Reshaping a nanobody against a DUF6974 domain

An arginine projects from a helix of the DUF6974 domain-containing protein of a Rhodobacterales bacterium, offering a binder both a charged tip to pair with and a long stem to lie against. This protein is our target, and the binder is a nanobody. Every structure and binding effect described here is computed, and none has been measured.

Target sequence: MDTLLISYTTVDFRTKTEMELALRRWDENKEKWLKKFKDAGMTSNINTQIWNKEGVFRIGRIFMYKDEKAFIACQKIFREFENENSDINRKISSSRGIVLDENILT

Starting nanobody: QVQLQESGGGLVQPGGSLRLSCAASGSVSRILETGWYRQPPGKQREWVATITNDGELDYADSVKGRFAISRDNAKNTVYLQMNDLKPEDTAVYYCNAITITEDSWGQGTQVTVSS

Co-folded model of the target and the binder:
């Protein structure tokens, strides 16, 4: 099944320590979350550290979904994730796109 | 595009009730889910409740058993029934609708729970 939808998310933290805590907690718990996301129809997740400014603590996340139903099902999982991580202050900004074309060059 | 208009906020005493309304217009057939969020004074916006186009409901733990989300499809309106209100429920309440490509937000309606 080809990817229908991609979500582009940035997460901004006030401090480096908060960002590092979030990254470590993800590493420690990602098997649980990735299983839930996969079962709901997420097809791919890519996480990046975004840095090219002094004092910016930012993570980029890409989520790919097989269809609209998968996207909706994953929103519930994201709310559970956010609830378990509510002790970490962060600002989340997200955009979505319907895949128009995909070209894999490898 | 989807446009959202909230109403029903106000001042209420602890233990009281309010019903918020979120009327949707525009591309309403494209809505995948509608939700309520709130922003308490000096805090970041937090999720409250969601209803999907298939009718699945979900609630934040802090409001379970006190708040009920519902939808009237004939009026393209989503409701949040808030019962047993507490001072910590004081916030600006926002309606949110998502489509596959867009997030739409209303202007917000103030709810104040005070003696």
């Amino acid at each position: 099944m080809d990817t229908l939808l991609i979500s582009y998310t940035t997460v901004d933290f006030r401090t480096k320590t908060e960002m590092e805590l979030a990254l470590r907690r993800w590493d420690e718990n990602k098997e649980k979350w990735l299983k839930k996301f996969k079962d709901a129809g997420m097809t791919s997740n890519i996480n990046t550290q975004i840095w090219n400014k002094e004092g910016v603590f930012r993570i980029g996340r890409i989520f790919m979904y097989k269809d609209e139903k998968a996207f909706i099902a994953c929103q519930k999982i994201f709310r559970e994730f956010e609830n378990e991580n509510s002790d970490i202050n962060r600002k989340i900004s997200s955009s979505r796109g319907i895949v128009l074309d995909e070209n894999i060059l490898t | 595009q989807v446009q959202l208009q909230e109403s029903g906020g106000g001042l209420v005493q602890p233990g009281g009730s309010l019903r918020l309304s979120c009327a949707a217009s525009g591309s309403v057939s494209r809505i995948l889910e509608t939700g309520w969020y709130r922003q308490p004074p000096g805090k970041q916006r937090e999720w409250v409740a969601t209803i999907t186009n298939d009718g699945e409901l979900d609630y934040a733990d802090s409001v379970k058993g006190r708040f009920a989300i519902s939808r009237d499809n004939a009026k393209n309106t989503v409701y949040l029934q808030m019962n047993d209100l507490k001072p910590e429920d004081t916030a600006v309440y926002y309606c949110n609708a998502i489509t596959i490509t867009e997030d739409s937000w209303g202007q917000g309606t103030q709810v104040t729970v005070s003696s």

Residues are numbered sequentially along each chain, without an antibody numbering scheme. The arginine is the target's Arg79, and the nanobody surrounds it with Glu33, Trp47, Thr50 and Asp58. The nanobody's CDR3 loop runs beside a target strand carrying Arg96. Each design makes swaps in the current lead, initially the starting nanobody, and is compared with it.

We begin with Ile100Arg + Asp103Tyr in CDR3. Ile100 rests on target Leu5, Glu68 and Ile98 and makes a backbone hydrogen bond to Arg96, with which Asp103 forms a salt bridge. The pair is predicted to be damaging, and no reliable binding pose emerges. Putting a charge in a largely greasy spot or removing the salt bridge could be responsible.

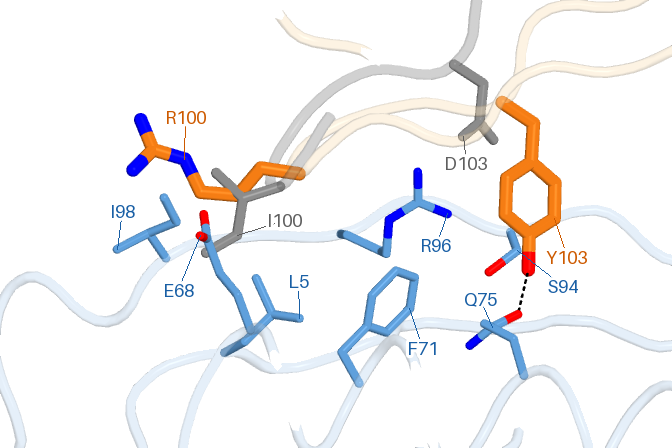
Ile100Arg + Asp103Tyr near target Leu5, Glu68, Arg96 and Ile98, with old side chains in gray, new ones in orange and target residues in blue. Throughout, dashed lines are the polar contacts of just the one model drawn; some don't hold up in repeat predictions, and the text doesn't count them.

Thr101Leu replaces a residue that lies against target Ile98. The calculation is indifferent, so the lead stays. Leucine touches the same isoleucine, and its extra carbon apparently adds little.

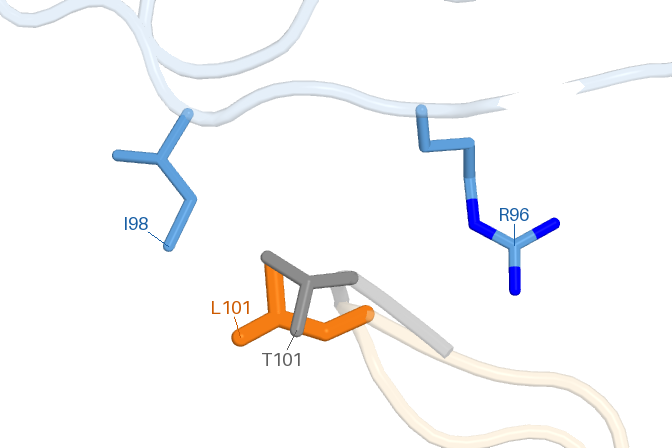
Thr101Leu beside target Arg96 and Ile98.

Next comes Thr50Gln + Ile100Asn + Thr101Glu + Asp103Glu. Thr50 leans on target Arg79, Ile100 and Thr101 share target Ile98, and Asp103 pairs with Arg96. This set is expected to hurt badly, and the model cannot place the nanobody with confidence. Polar groups may be poor partners for the nonpolar patch, though no single swap can be blamed.

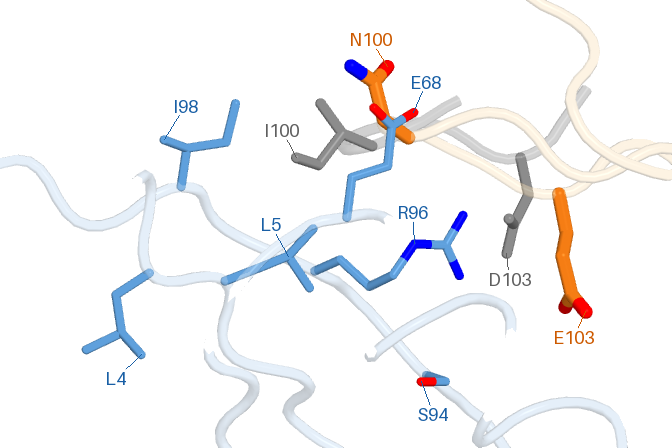
The Ile100Asn + Asp103Glu portion of the design, near target Leu5, Glu68, Arg96 and Ile98.

Glu33Gln + Thr101Val alters the CDR1 residue salt-bridged to target Arg79 and the threonine on target Ile98. Together they are predicted to be tolerated, without displacing the lead. Gln33 only grazes Ile72, Gln75 and Arg79, Val101 keeps the Ile98 contact, and binder Leu32 leaves target Phe71. The salt bridge seems dispensable here, unless valine offsets its loss.

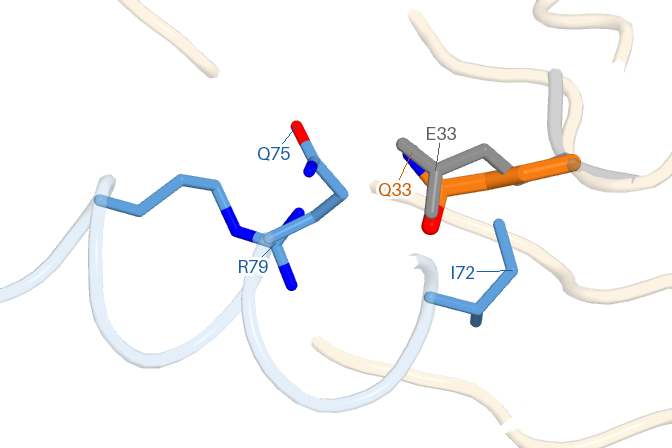
Glu33Gln near target Ile72, Gln75 and Arg79.

Thr50Tyr puts an aromatic ring where a small CDR2 residue meets target Arg79. The calculation disfavors it and finds no dependable pose. The ring may disturb the binder residues gathered around the arginine.

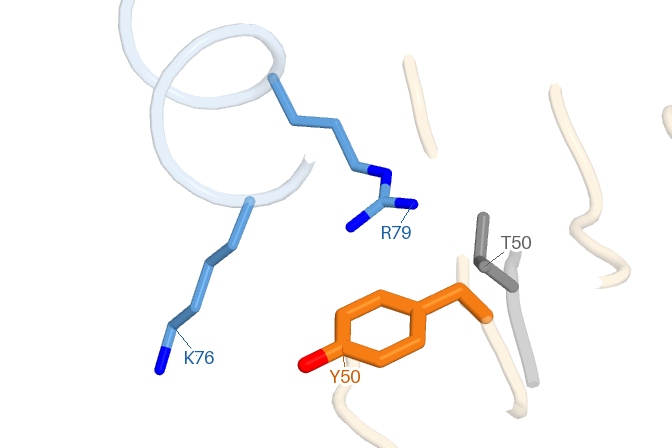
Thr50Tyr beside target Lys76 and Arg79.

Glu102Pro changes a residue whose backbone hydrogen-bonds to target Arg96. It is predicted to be severely damaging, leaving the pose uncertain. Proline has no backbone NH and restricts the chain's shape, either of which could spoil the pairing of CDR3 with the target strand.

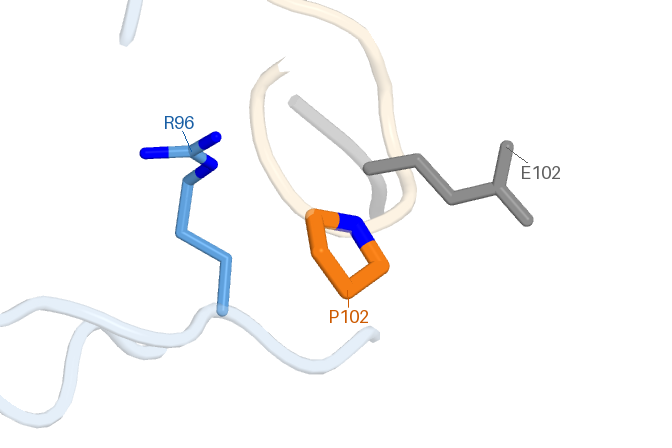
Glu102Pro beside target Arg96.

Asp58Gln neutralizes a CDR2 residue that forms salt bridges with target Lys76 and Arg79. This swap is predicted to be advantageous, and the design becomes the current lead. Gln58 lies along both side chains and hydrogen-bonds to Arg79 and the backbone of Lys76. Binder Tyr59 and Asp61 gain backbone hydrogen bonds to target Asn83, while Leu32 loses Phe71. Exposed salt bridges compete with water, so a longer amide that both packs and donates hydrogen bonds may be worth more.

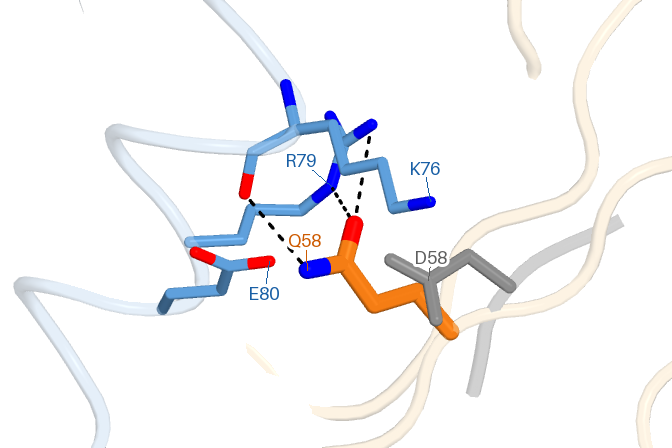
Asp58Gln among target Lys76, Arg79 and Glu80.

Ile100Thr shrinks a residue that, in this lead, touches target Glu68 and bonds through its backbone to Arg96. It is expected to hurt and is dropped. Threonine keeps both interactions and also meets Leu5, so lost contacts do not explain the result. Its hydroxyl may be costly to bury.

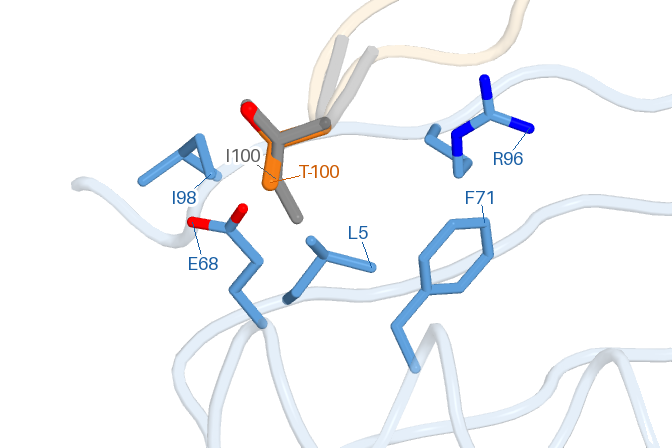
Ile100Thr near target Leu5, Glu68, Phe71, Arg96 and Ile98.

In Glu33Tyr + Thr50Trp + Gln58Glu + Glu102Asp, the first three old residues all contact target Arg79, Gln58 also holds Lys76, and Glu102 bonds to Arg96. The combination is disfavored by the calculation. Tyr33 sits on Gln75, Trp50 spreads over Gln75, Lys76 and Arg79, Glu58 pairs with Lys76, and Asp102 keeps the backbone bond. Binder Leu32 gains packing, but the polar links from positions 33 and 58 to Arg79 vanish, as do the bonds to Asn83. Those losses may outweigh the new surface. A large ring can evidently fit at position 50, so size alone does not explain the earlier tyrosine result.

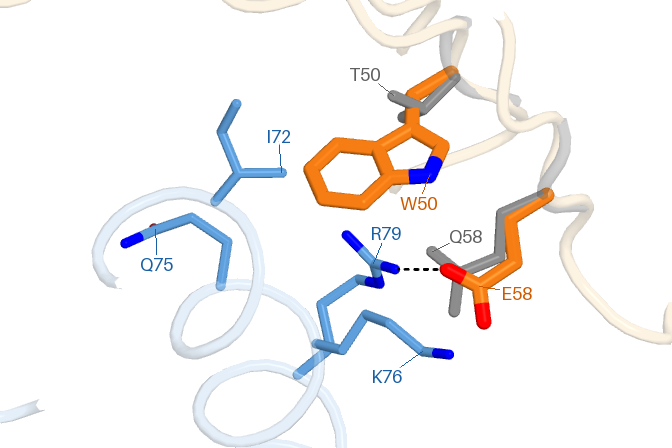
Thr50Trp + Gln58Glu near target Gln75, Lys76 and Arg79, with the old binder laid onto the new pose.

Thr52Phe + Glu102Asp changes a CDR2 residue with no steady target contact and shortens the one whose backbone bonds to target Arg96. The calculation favors this design, which takes over as the current lead. Phe52 covers Gln75 and Lys76, and Asp102 preserves the backbone bond. Binder Glu33 gains a hydrogen bond to Gln75, Tyr37 gains one to Arg79, and Leu32 returns to Phe71, while Thr50's packing and Gln58's hydrogen bond with Arg79 are lost. The ring plausibly helps by covering unused surface, although the two swaps are not separated here.

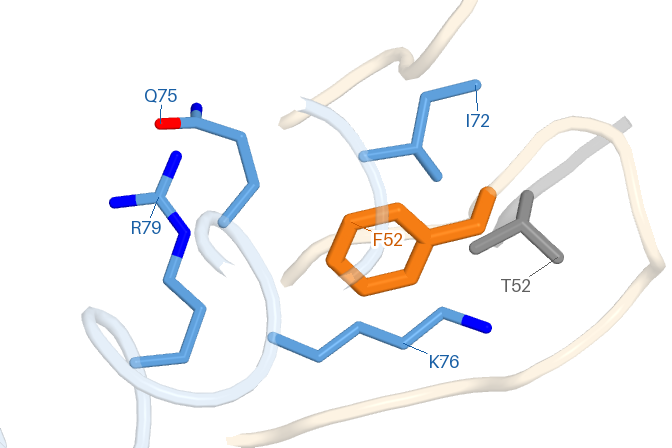
Thr52Phe against target Gln75 and Lys76, with Ile72 and Arg79 nearby.

Ile100Leu moves the branch point of a side chain now resting on target Leu5, Glu68 and Phe71. It is predicted to be tolerated, with no gain over the lead. Leucine trades Phe71 for target Ile98 and keeps its backbone bond, while binder Thr50 loses a hydrogen bond to Arg79. Either aliphatic shape seems to suit this spot.

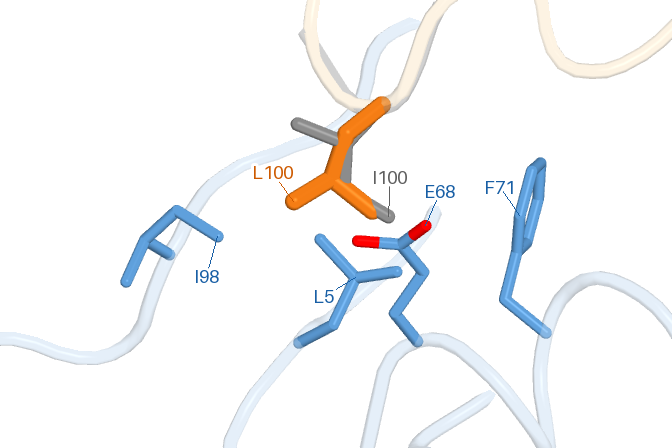
Ile100Leu among target Leu5, Glu68, Phe71 and Ile98.

Thr101Leu returns in the present lead, where the threonine just brushes target Arg96 and Ile98. Predicted binding is essentially unchanged, and the swap is not kept. Leucine settles on Ile98, but that contact alone seems to count for little.

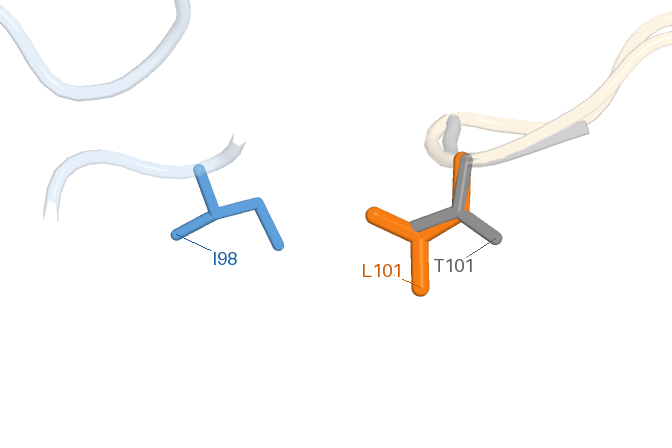
Thr101Leu beside target Ile98.

Consider Glu33Gln + Phe52Thr + Thr101Gln + Asp102Glu. Glu33 holds target Gln75 and Arg79, Phe52 covers Gln75 and Lys76, Thr101 skims the strand, and Asp102 bonds to Arg96. These swaps are expected to hurt greatly. Gln33 keeps a hydrogen bond to Arg79, but the other new residues hardly reach the target. Thr50 and Gln58 recover earlier contacts with Arg79, while the hydrogen bonds to it from Tyr37 and Thr50 go, along with Trp47's contact with target Glu82. Loosening the helix and strand contacts together probably accounts for the drop.

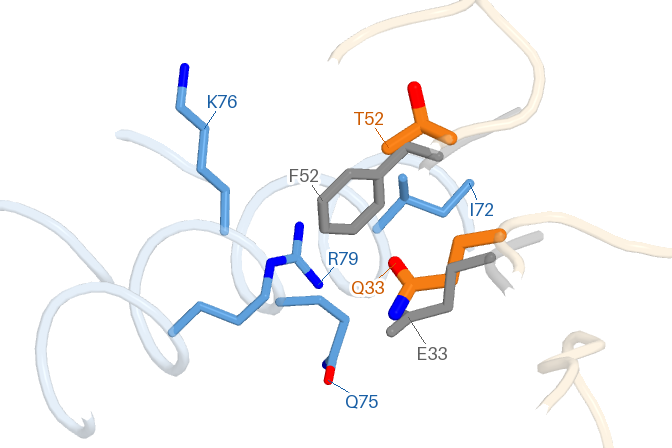
Glu33Gln + Phe52Thr near target Ile72, Gln75, Lys76 and Arg79.

Thr34Met + Glu56Ser + Ile100Leu + Thr101Leu spans all three CDRs. Thr34 has no steady target contact, Glu56 forms a salt bridge with target Lys76, Ile100 sits on Leu5, Glu68 and Phe71, and Thr101 lightly touches Arg96 and Ile98. The set is predicted to be advantageous and becomes the current lead. Ser56 hydrogen-bonds to Lys76, both leucines meet target Ile98, Leu101 adds Gly97, and Met34 makes no lasting contact. Each leucine was neutral alone, so the gain may come from their pairing, from Ser56 or from an indirect effect of Met34.

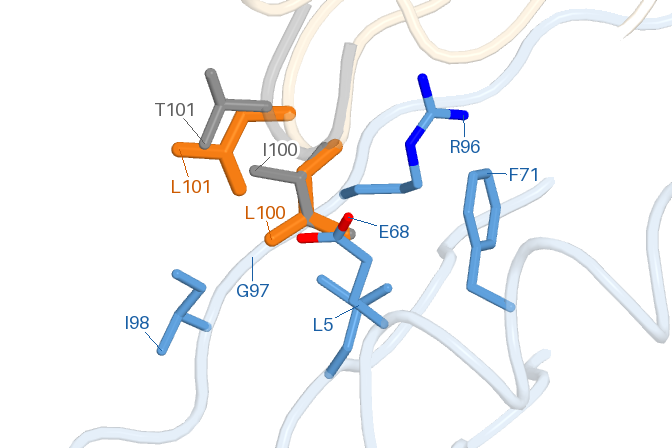
Ile100Leu + Thr101Leu near target Leu5, Glu68, Gly97 and Ile98.

Thr50Arg + Leu100Phe + Leu101Phe + Asp103Glu replaces a hydrogen-bond partner of target Arg79, both leucines on target Ile98, and the aspartate paired with Arg96. The calculation strongly disfavors it and yields no trustworthy pose. Repulsion between Arg50 and Arg79, crowding by the rings and a misplaced longer acid are all possible causes.

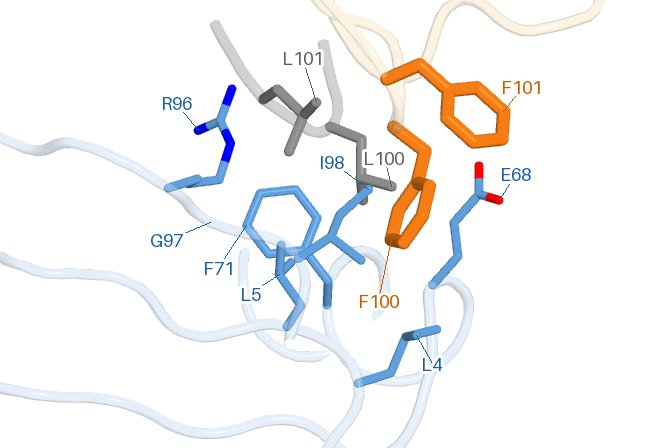
Leu100Phe + Leu101Phe near target Leu5, Phe71, Gly97 and Ile98.

In Leu32Ala + Tyr59Glu + Leu100Trp + Leu101Tyr, Leu32 starts on target Glu68, Phe71 and Ile72, Tyr59 bonds through its backbone to Asn83, and the CDR3 leucines share target Ile98. The result is predicted to be highly damaging. Ala32 retains only Ile72, and Glu59 keeps the backbone bond. Trp100 spreads over Leu4, Leu5, Asp67, Glu68 and Phe71 but loses the bond to Arg96, which Tyr101 merely grazes. Binder Gln44 loses its packing on target Asn89, and Asp61 a hydrogen bond to Asn83. The rings may pry CDR3 off the strand while alanine leaves a gap.

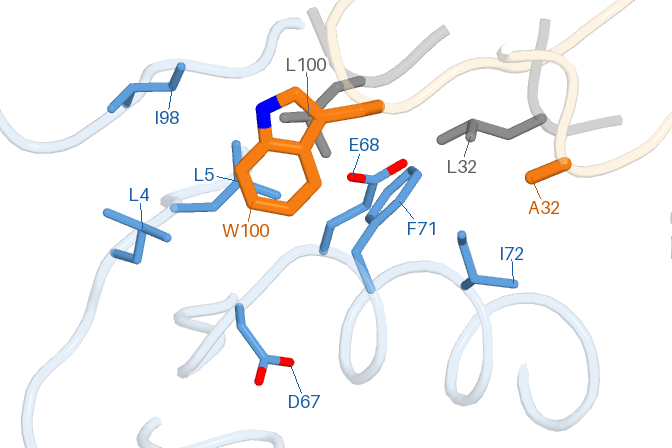
Leu32Ala + Leu100Trp near target Leu5, Glu68, Phe71 and Ile72.

Asp54Thr + Leu101Phe + Asp102Arg + Asp103Glu changes the salt-bridge partners of target Lys76 and Arg96, the leucine on Gly97 and Ile98, and the residue at 102 that bonds to Arg96 through its backbone. It is expected to hurt severely, and no convincing pose is found. Making the binder more positive opposite a lysine and an arginine is one plausible cause.

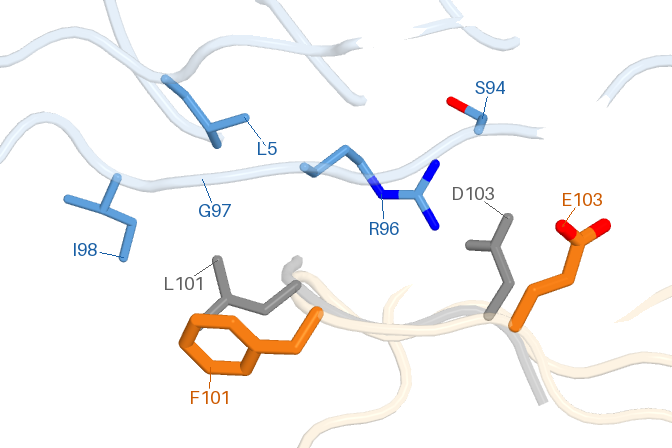
Leu101Phe + Asp103Glu near target Arg96, Gly97 and Ile98.

Val28Thr alters a CDR1 residue with no steady target contact. The swap is predicted to be neutral, and the lead stands. Threonine is similar in shape and likewise stays clear of the target.

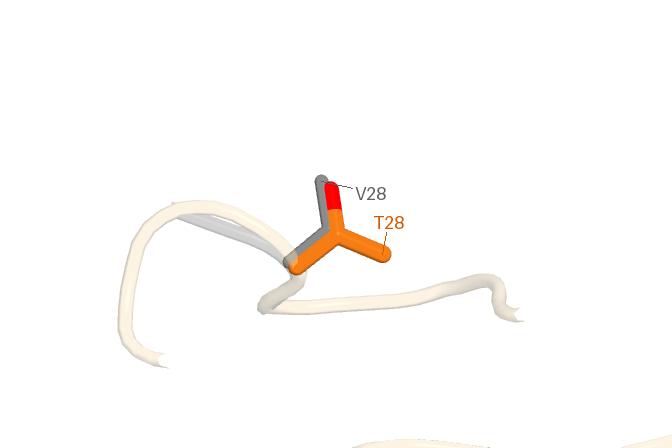
Val28Thr, with no target residue close enough to be drawn.

Phe52Thr removes the ring lying over target Gln75 and Lys76. The calculation disfavors it, so phenylalanine stays. Threonine reaches only Lys76, and the Glu33–Gln75 and Tyr37–Arg79 hydrogen bonds disappear. Binder Thr50 packs on Arg79 again, and Gln44 shifts from target Asn89 to Lys91. This lone swap shows that Phe52 contributes to predicted binding, perhaps partly by positioning its neighbors.

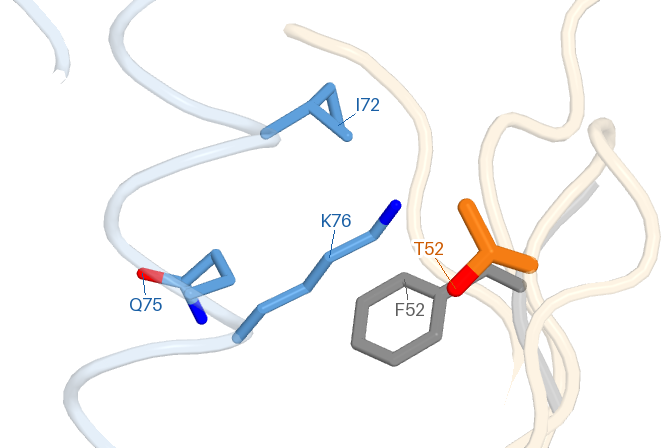
Phe52Thr near target Ile72, Gln75 and Lys76.

The best design overall carries Thr34Met + Thr52Phe + Glu56Ser + Asp58Gln + Ile100Leu + Thr101Leu + Glu102Asp. It is predicted to bind far better than the starting nanobody, though confidence in its modelled interface is only moderate.

Final nanobody: QVQLQESGGGLVQPGGSLRLSCAASGSVSRILEMGWYRQPPGKQREWVATIFNDGSLQYADSVKGRFAISRDNAKNTVYLQMNDLKPEDTAVYYCNAITLLDDSWGQGTQVTVSS

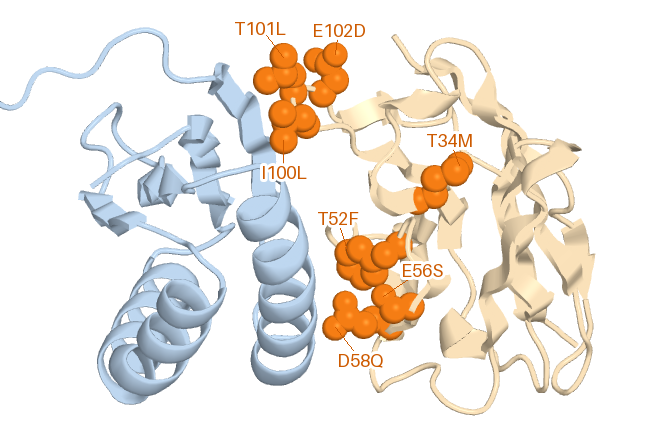
The whole final complex, with the target in pale blue, the binder in pale orange and side chains that differ from the start as orange spheres.

Along the target helix, the predictions favor a mix of packing and hydrogen bonds. Binder Phe52 covers Gln75 and Lys76, and neutral Gln58 is preferred to aspartate despite the positive charges it faces. Around target Arg79, the best design keeps Glu33, Tyr37, Trp47 and a small Thr50, while Asp54 and Ser56 meet Lys76. Binder Leu32 rests on Phe71 and Ile72, and the backbone at 59 and 61 reaches Asn83.

Along the strand, the predictions favor a CDR3 backbone able to hydrogen-bond to target Arg96, with isoleucine or leucine at 100 and threonine or a modest aliphatic residue at 101. Asp103 stays paired with Arg96, although it was never changed alone. They disfavor proline at 102, threonine at 100 and tyrosine at 50. On the weaker evidence of combined swaps, they also argue against aromatic rings at 100 and 101 and new positive charges facing this already basic site.